# Side-chain choices in a minibinder against a Tc1-like transposase

The starting design is a 66-residue minibinder that rests its first helix and second strand against the target, a bacterial Tc1-like transposase DDE domain-containing protein.

Target: MEDVLELYAEPYDEARPVVCFDEASKELRGDVAEPIPPAPGSPAKQDYEYTRHGTANLFVIVEPLAGRRRVTVTDRRTIPDFAAQMKHLCDEMYPEAEVIRVVLDNLNTHAFGSLFATYPPDEAWRLARRLDFHFTPKHASWLNMAECELSVLSRQCLARRLSDKESAAREVGAWEAERNRLGVKLVWGLRVADARRKLSRLYPQNLLR

Starting design: FNMREYNLEAKTLTELYRKAQRQLVELHAELGGGDDFEITFDVSEKGGRYYMIITDRRLTPEEIRQ

Computed backbone of the complex, before any changes:
């Protein structure tokens, strides 16, 4: 707990960004393309019937103090999927950073082993030396500001029926681009409390202030 | 033998991974980035502490050949 809170209290450092990483699921559903006509003993099924199209996984990366996020829609959240997110974090999002400090939960895939299982040793070492994992305590997922971002994403983008992964990726991409354009920052309540005493240390706050 | 083990322990998982990162830097400096090694990680928790075994295993010439 104190490790993550101390990390959030540090000033912005472009060379050593603090990012929050988390995952979520979204059930994909479509409407019935054609209503089932009524039949003897079977009333018509209409706007309330839907088809289940499986589940999409969402990876969220947010740098709270930079107001920067990346959301990736995938089929699964396996070892190679996590490793690909870490490679993207290192090579695409922060190619010039010396070290990337990652706040995440202790999921089995959230490990250096995932990199070494996915990539050749030289590549895995290259990535691992750039990653500094800061694990949230067990039962303290609320310390991860990516949870706050996922909540916002859910309300602003995912609170609708999404029929397939491609549609989900398109809607998420538009949401991401707009929030990045606005530069919406997140800060842990402790820094806000420094300006005004607040008892909100136990949950993240949106930094539109 | 073709295999070495590195045993790490810490009070927190974050500290354990920092130790692992330092160990990996030393391993890379010593072994290089060649594909003639297999690196594995085994993380466990016991008695309120965290443990990691890092194993490096040199591949035999036969294992390197396709």
């Amino acid at each position: 707990m104190e490790d993550v809170l101390e990390l959030y209290a540090e000033p912005y450092d472009e060379a050593r960004p603090v990012v929050c990483f988390d995952e979520a699921s979204k059930e994909l559903r479509g409407d019935v393309a054609e209503p089932i006509p009524p039949a003897p003993g079977s009333p018509a099924k209409q706007d309330y019937e839907y088809t289940r199209h499986g589940t999409a996984n969402l990876f969220v990366i947010v740098e709270p103090l930079a107001g920067r996020r990346r959301v990736t829609v995938t089929d699964r959240r396996t070892i190679p999927d996590f490793a690909a997110q870490m490679k993207h974090l290192c090579d695409e999002m922060y190619p010039e950073a010396e070290v990337i400090r990652v706040v995440l939960d202790n999921l089995n895939t959230h490990a250096f082993g995932s990199l070494f299982a996915t990539y050749p040793p030289d590549e895995a070492w290259r990535l691992a030396r750039r990653l500094d994992f800061h694990f949230t305590p067990k039962h303290a997922s609320w310390l991860n500001m990516a949870e706050c971002e996922l909540s916002v994403l859910s309300r602003q983008c995912l609170a609708r029926r999404l029929s397939d992964k491609e549609s989900a990726a398109r809607e998420v991409g538009a949401w991401e681009a707009e929030r990045n354009r606005l530069g919406v920052k997140l800060v842990w309540g402790l820094r806000v409390a420094d300006a005004r005493r607040k008892l909100s240390r136990l949950y993240p706050q949106n930094l539109l202030r | 033998f073709n295999m070495r083990e590195y045993n790490l322990e810490a009070k927190t998982l974050t500290e354990l991974y920092r130790k692992a990162q330092r160990q990996l830097v030393e391993l890379h400096a010593e072994l290089g980035g060649g594909d003639d090694f297999e690196i594995t990680f085994d993380v466990s928790e016991k008695g309120g502490r965290y443990y990691m075994i890092i194993t490096d295993r040199r591949l035999t010439p036969e294992e390197i050949r396709q």

Binder residues Y17, A20, Q21, L24 and F41 surround target F112. Earlier in the helix, binder T14 and R18 meet a target strand, while further along, H28 and L31 lie against target W125.

All structures and binding outcomes here are predictions, with no experiment behind them. Each design makes one replacement in the parent, the best binder so far, and is compared with it.

## Design 1

Q: Y17, in the binder's first helix, rests against target A111, F112, F133 and F135. What does Y17Q do?

A: It is predicted to impair binding severely, so Y17 stays. The model finds no reliable binding position. Glutamine probably cannot match the ring's coverage of this largely aromatic patch.

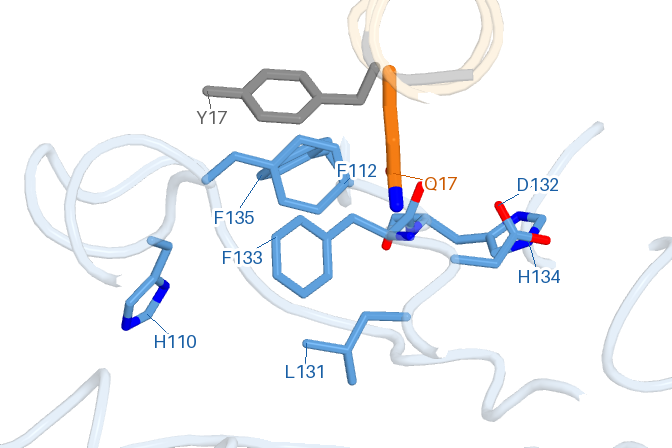
Y17Q overlaid on the parent's pose, with the old side chain gray, the new one orange and target residues, including F112, F133 and F135, blue. Throughout, dashed lines are the polar contacts of just the one model drawn; only those that persist from model to model count as bonds in the text.

## Design 2

Q: Binder V25, on the same helix, has no consistent contact with the target. How does V25D fare?

A: It ranks far better and becomes the parent. D25 and the backbone of binder L24 now hydrogen-bond to target W125, while binder L31 and I39 lose their packing against it. The carboxylate likely gives the indole NH a partner, which valine's side chain cannot.

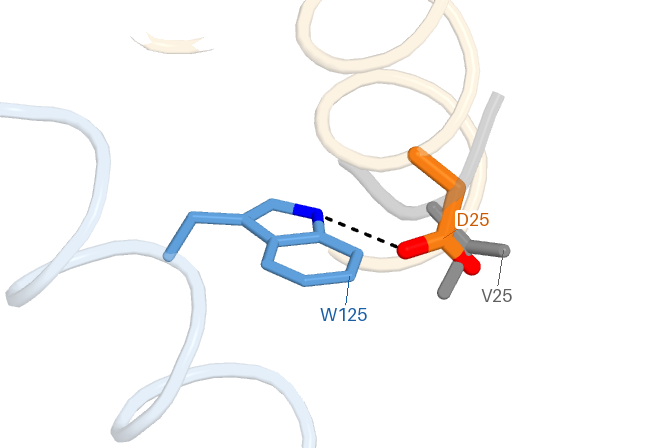
V25D beside target W125.

## Design 3

Q: F37, in the binder's second strand, only grazes target P121. What follows from F37L?

A: The replacement is computed to be highly unfavorable and is dropped. No dependable complex emerges, which the faint original contact does not explain. The ring may support the binder's own fold.

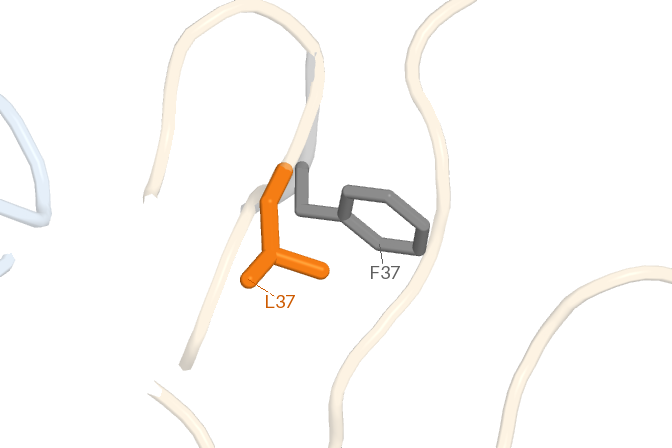
F37L laid onto the parent's pose, with no target residue close enough to draw.

## Design 4

Q: Binder L24 sits against target F112 and F116, its helical backbone hydrogen-bonded to target W125. What is the effect of L24Q?

A: It is expected to reduce affinity sharply, and leucine remains. The binder's placement becomes uncertain, plausibly because burying a polar amide against these phenylalanines is costly.

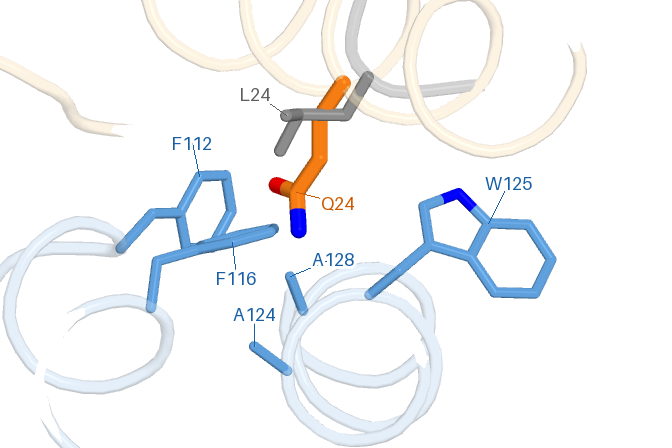
L24Q on the parent's pose, near target F112, F116 and W125.

## Design 5

Q: Y17F removes the hydroxyl from the binder ring that meets target A111, F112, F133 and F135. How does it rank?

A: Far worse, so the parent is unchanged. The variant cannot be placed with confidence. This suggests that the hydroxyl matters, although tyrosine's packing contacts do not show why.

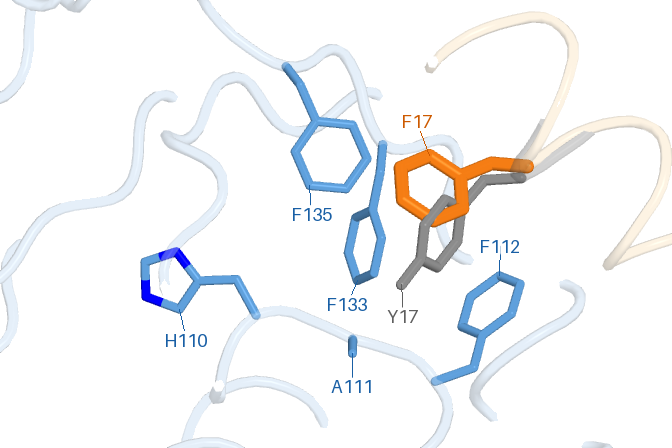
Y17F on the parent's pose, among target A111, F112, F133 and F135.

## Design 6

Q: Y17E puts an acid where the binder's tyrosine touches target A111, F112, F133 and F135. What happens?

A: Binding is predicted to be greatly impaired, and tyrosine is retained. There is no trustworthy bound arrangement. Losing the ring and bringing a charge to a nonpolar surface probably both contribute.

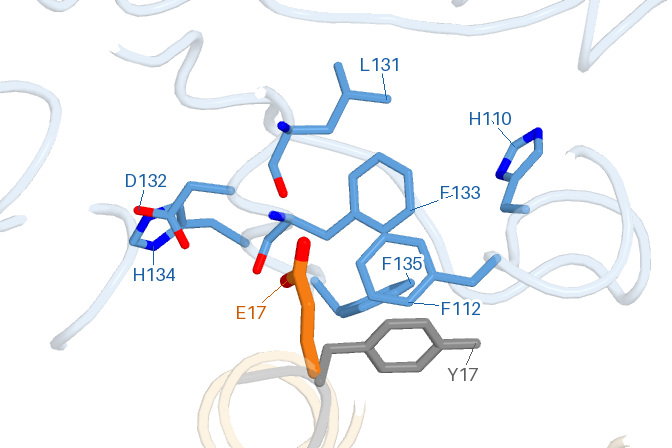
Y17E superimposed on the parent, with target F112, D132, F133 and F135.

## Design 7

Q: From the binder's second strand, F41 covers target F112, G113 and F116. How does F41L compare?

A: It ranks much worse and is set aside, with no convincing complex to inspect. Leucine is still hydrophobic, but may lack the reach and flat face needed to lie over the target's glycine.

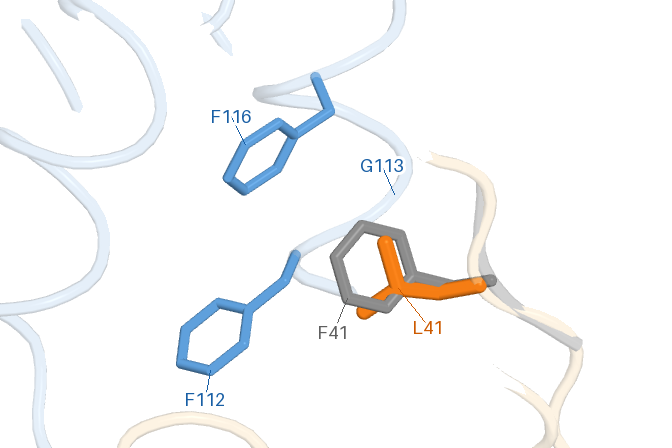
F41L on the parent's pose, facing target F112, G113 and F116.

## Design 8

Q: Q21, on the binder's helix, touches target F112 and hydrogen-bonds to the target backbone at A128 and L131. What does Q21Y do?

A: It is computed to be strongly unfavorable, so Q21 stays. How the variant would sit is unresolved. A bulky tyrosine probably cannot reproduce the amide's bonds, since backbone partners have little freedom to adjust.

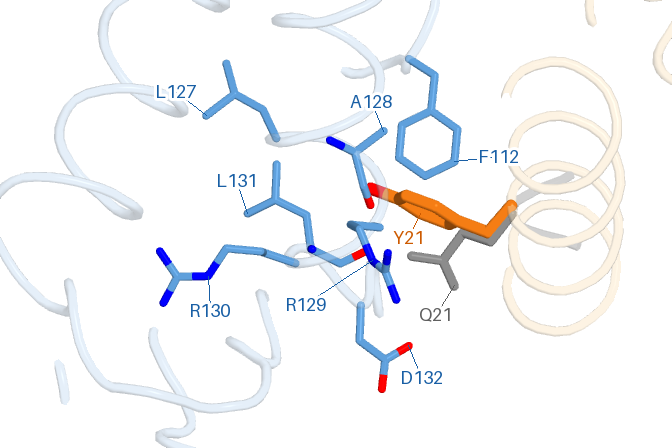
Q21Y overlaid on the parent, near target F112, A128 and L131.

## Design 9

Q: F41Y adds a hydroxyl to the binder ring lying on target F112, G113 and F116. What is the result?

A: A large reduction in affinity is expected, and F41 is kept. No reliable fit is found. Together with F41L, this suggests a snug site that suits phenylalanine's shape and has no room or partner for a hydroxyl.

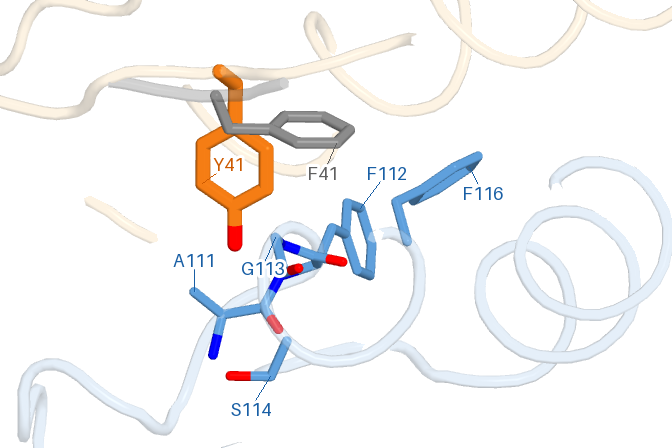
F41Y on the parent's pose, beside target F112, G113 and F116.

## Design 10

Q: Binder D25 hydrogen-bonds from the helix to target W125. How does D25F fare?

A: It ranks far worse, leaving aspartate in place. The bound arrangement is uncertain. Both valine and phenylalanine trail aspartate, so this position seems to reward a polar partner for the tryptophan over hydrophobic bulk.

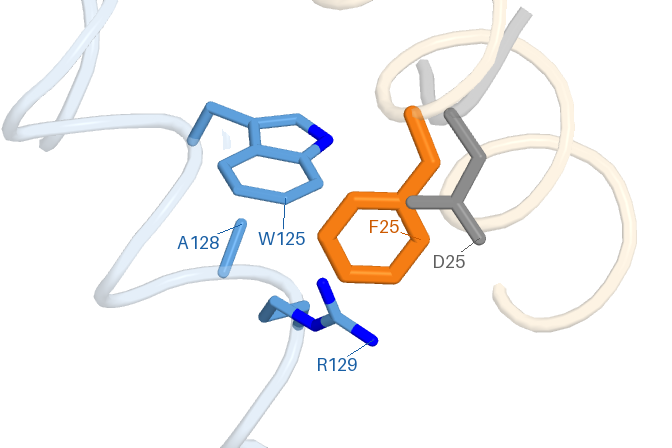
D25F superimposed on the parent, with target W125, A128 and R129.

## Design 11

Q: L24F places a ring where the binder's leucine meets target F112 and F116. What follows?

A: It is predicted to impair binding heavily and is not adopted. The model offers no credible placement. The ring may crowd the site, and alongside L24Q this points to a need for both moderate size and nonpolar character.

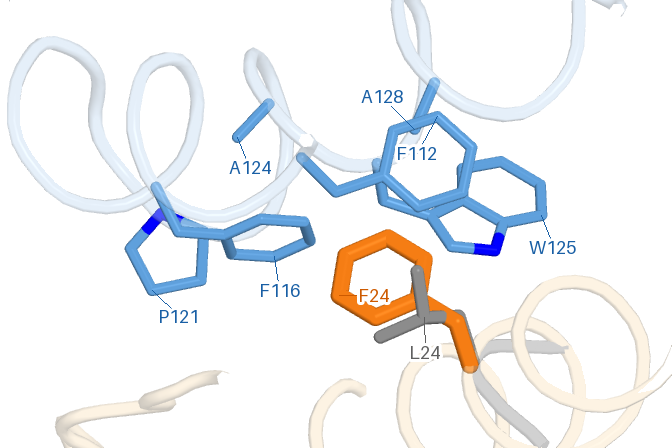
L24F on the parent's pose, near target F112, F116 and W125.

## Design 12

Q: R18, on the binder's helix, forms a salt bridge with target D132. What does R18K do?

A: It is expected to enhance affinity, and this design becomes the parent. K18 keeps the same salt bridge, so the contacts do not explain the gain. Lysine's smaller charged group may simply fit more easily.

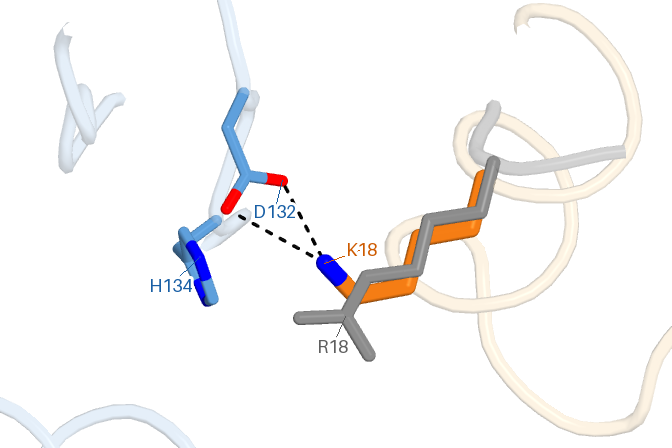
R18K with target D132 and H134.

## Design 13

Q: D35, in a binder loop, makes only glancing contact with target P121. How does the charge reversal D35K rank?

A: Much worse, so D35 remains. The complex is no longer predicted with confidence. So marginal a contact cannot account for this, though aspartate may help shape the loop.

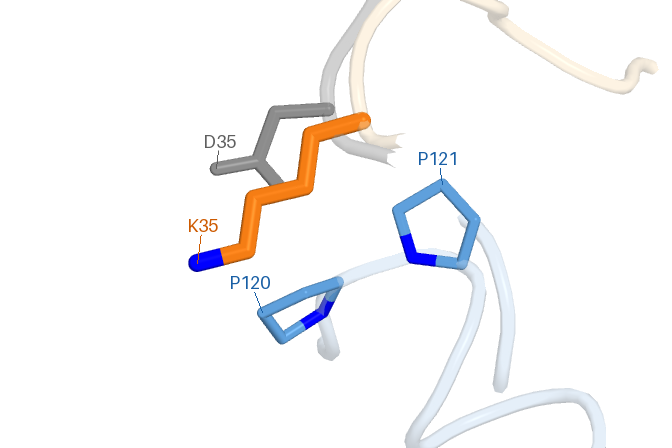
D35K overlaid on the parent, near target P120 and P121.

## Design 14

Q: Binder G34, in the same loop, just brushes target P121. What is the effect of G34F?

A: It is computed to be highly favorable and gives the new parent. F34 nestles against target F116, P121 and W125, and its backbone hydrogen-bonds to target D122. Covering this hydrophobic surface apparently outweighs the costs: binder L24 loses its backbone bond to target W125, and binder D35 now lies near the like-charged D122.

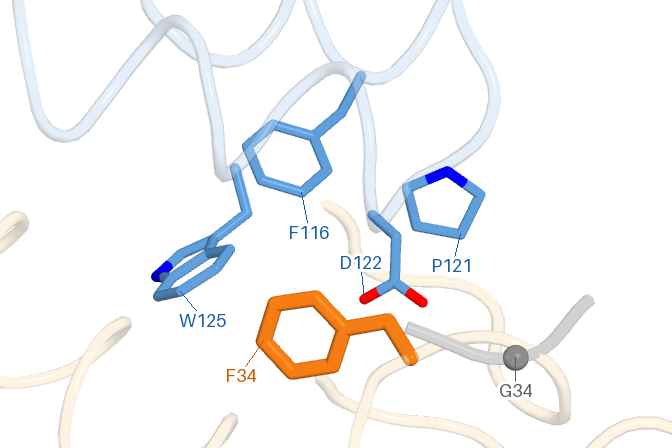
G34F among target F116, P121, D122 and W125.

## Design 15

Q: T14, on the binder's helix, touches target H134 and hydrogen-bonds to the backbone of target F135. How does T14Y compare?

A: It ranks about the same, and the parent is retained. Y14 still meets H134 but loses the hydrogen bond. Changes elsewhere may compensate: binder L13 touches target N106, binder F34 presses against target D122, and binder D25 forms a salt bridge with target R129.

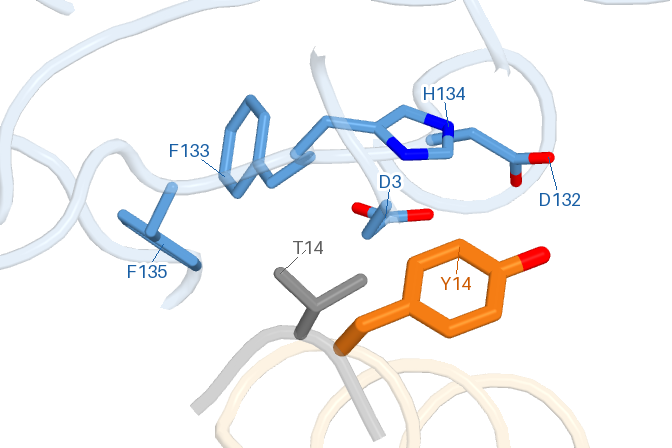
T14Y with target D3, H134 and F135.

## What the target wants

The best design carries R18K, V25D and G34F. It ranks far better than the start, and its interface is predicted with confidence.

Final design: FNMREYNLEAKTLTELYKKAQRQLDELHAELGGFDDFEITFDVSEKGGRYYMIITDRRLTPEEIRQ

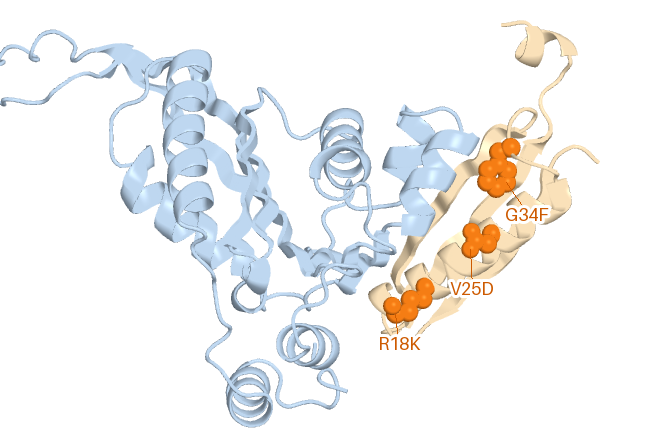
The whole final complex, with the target pale blue, the binder pale orange and side chains that differ from the start as orange spheres.

The predictions favor a closely fitted core around target F112, with tyrosine at binder position 17, leucine at 24 and phenylalanine at 41. A phenylalanine at 34 extends this coverage to target P121 and W125.

They also favor well-placed polar groups on the binder: glutamine at 21 for the target backbone, aspartate at 25 for target W125, and lysine over arginine at 18 for target D132. Position 14 accepts threonine or tyrosine.

They argue against trading the core's hydrophobic side chains for amides or acids, placing rings at 21, 24 or 25, or assuming that near matches such as Y17F and F41Y are safe. Binder F37 and D35 are also best kept, despite their sparse contact with the target.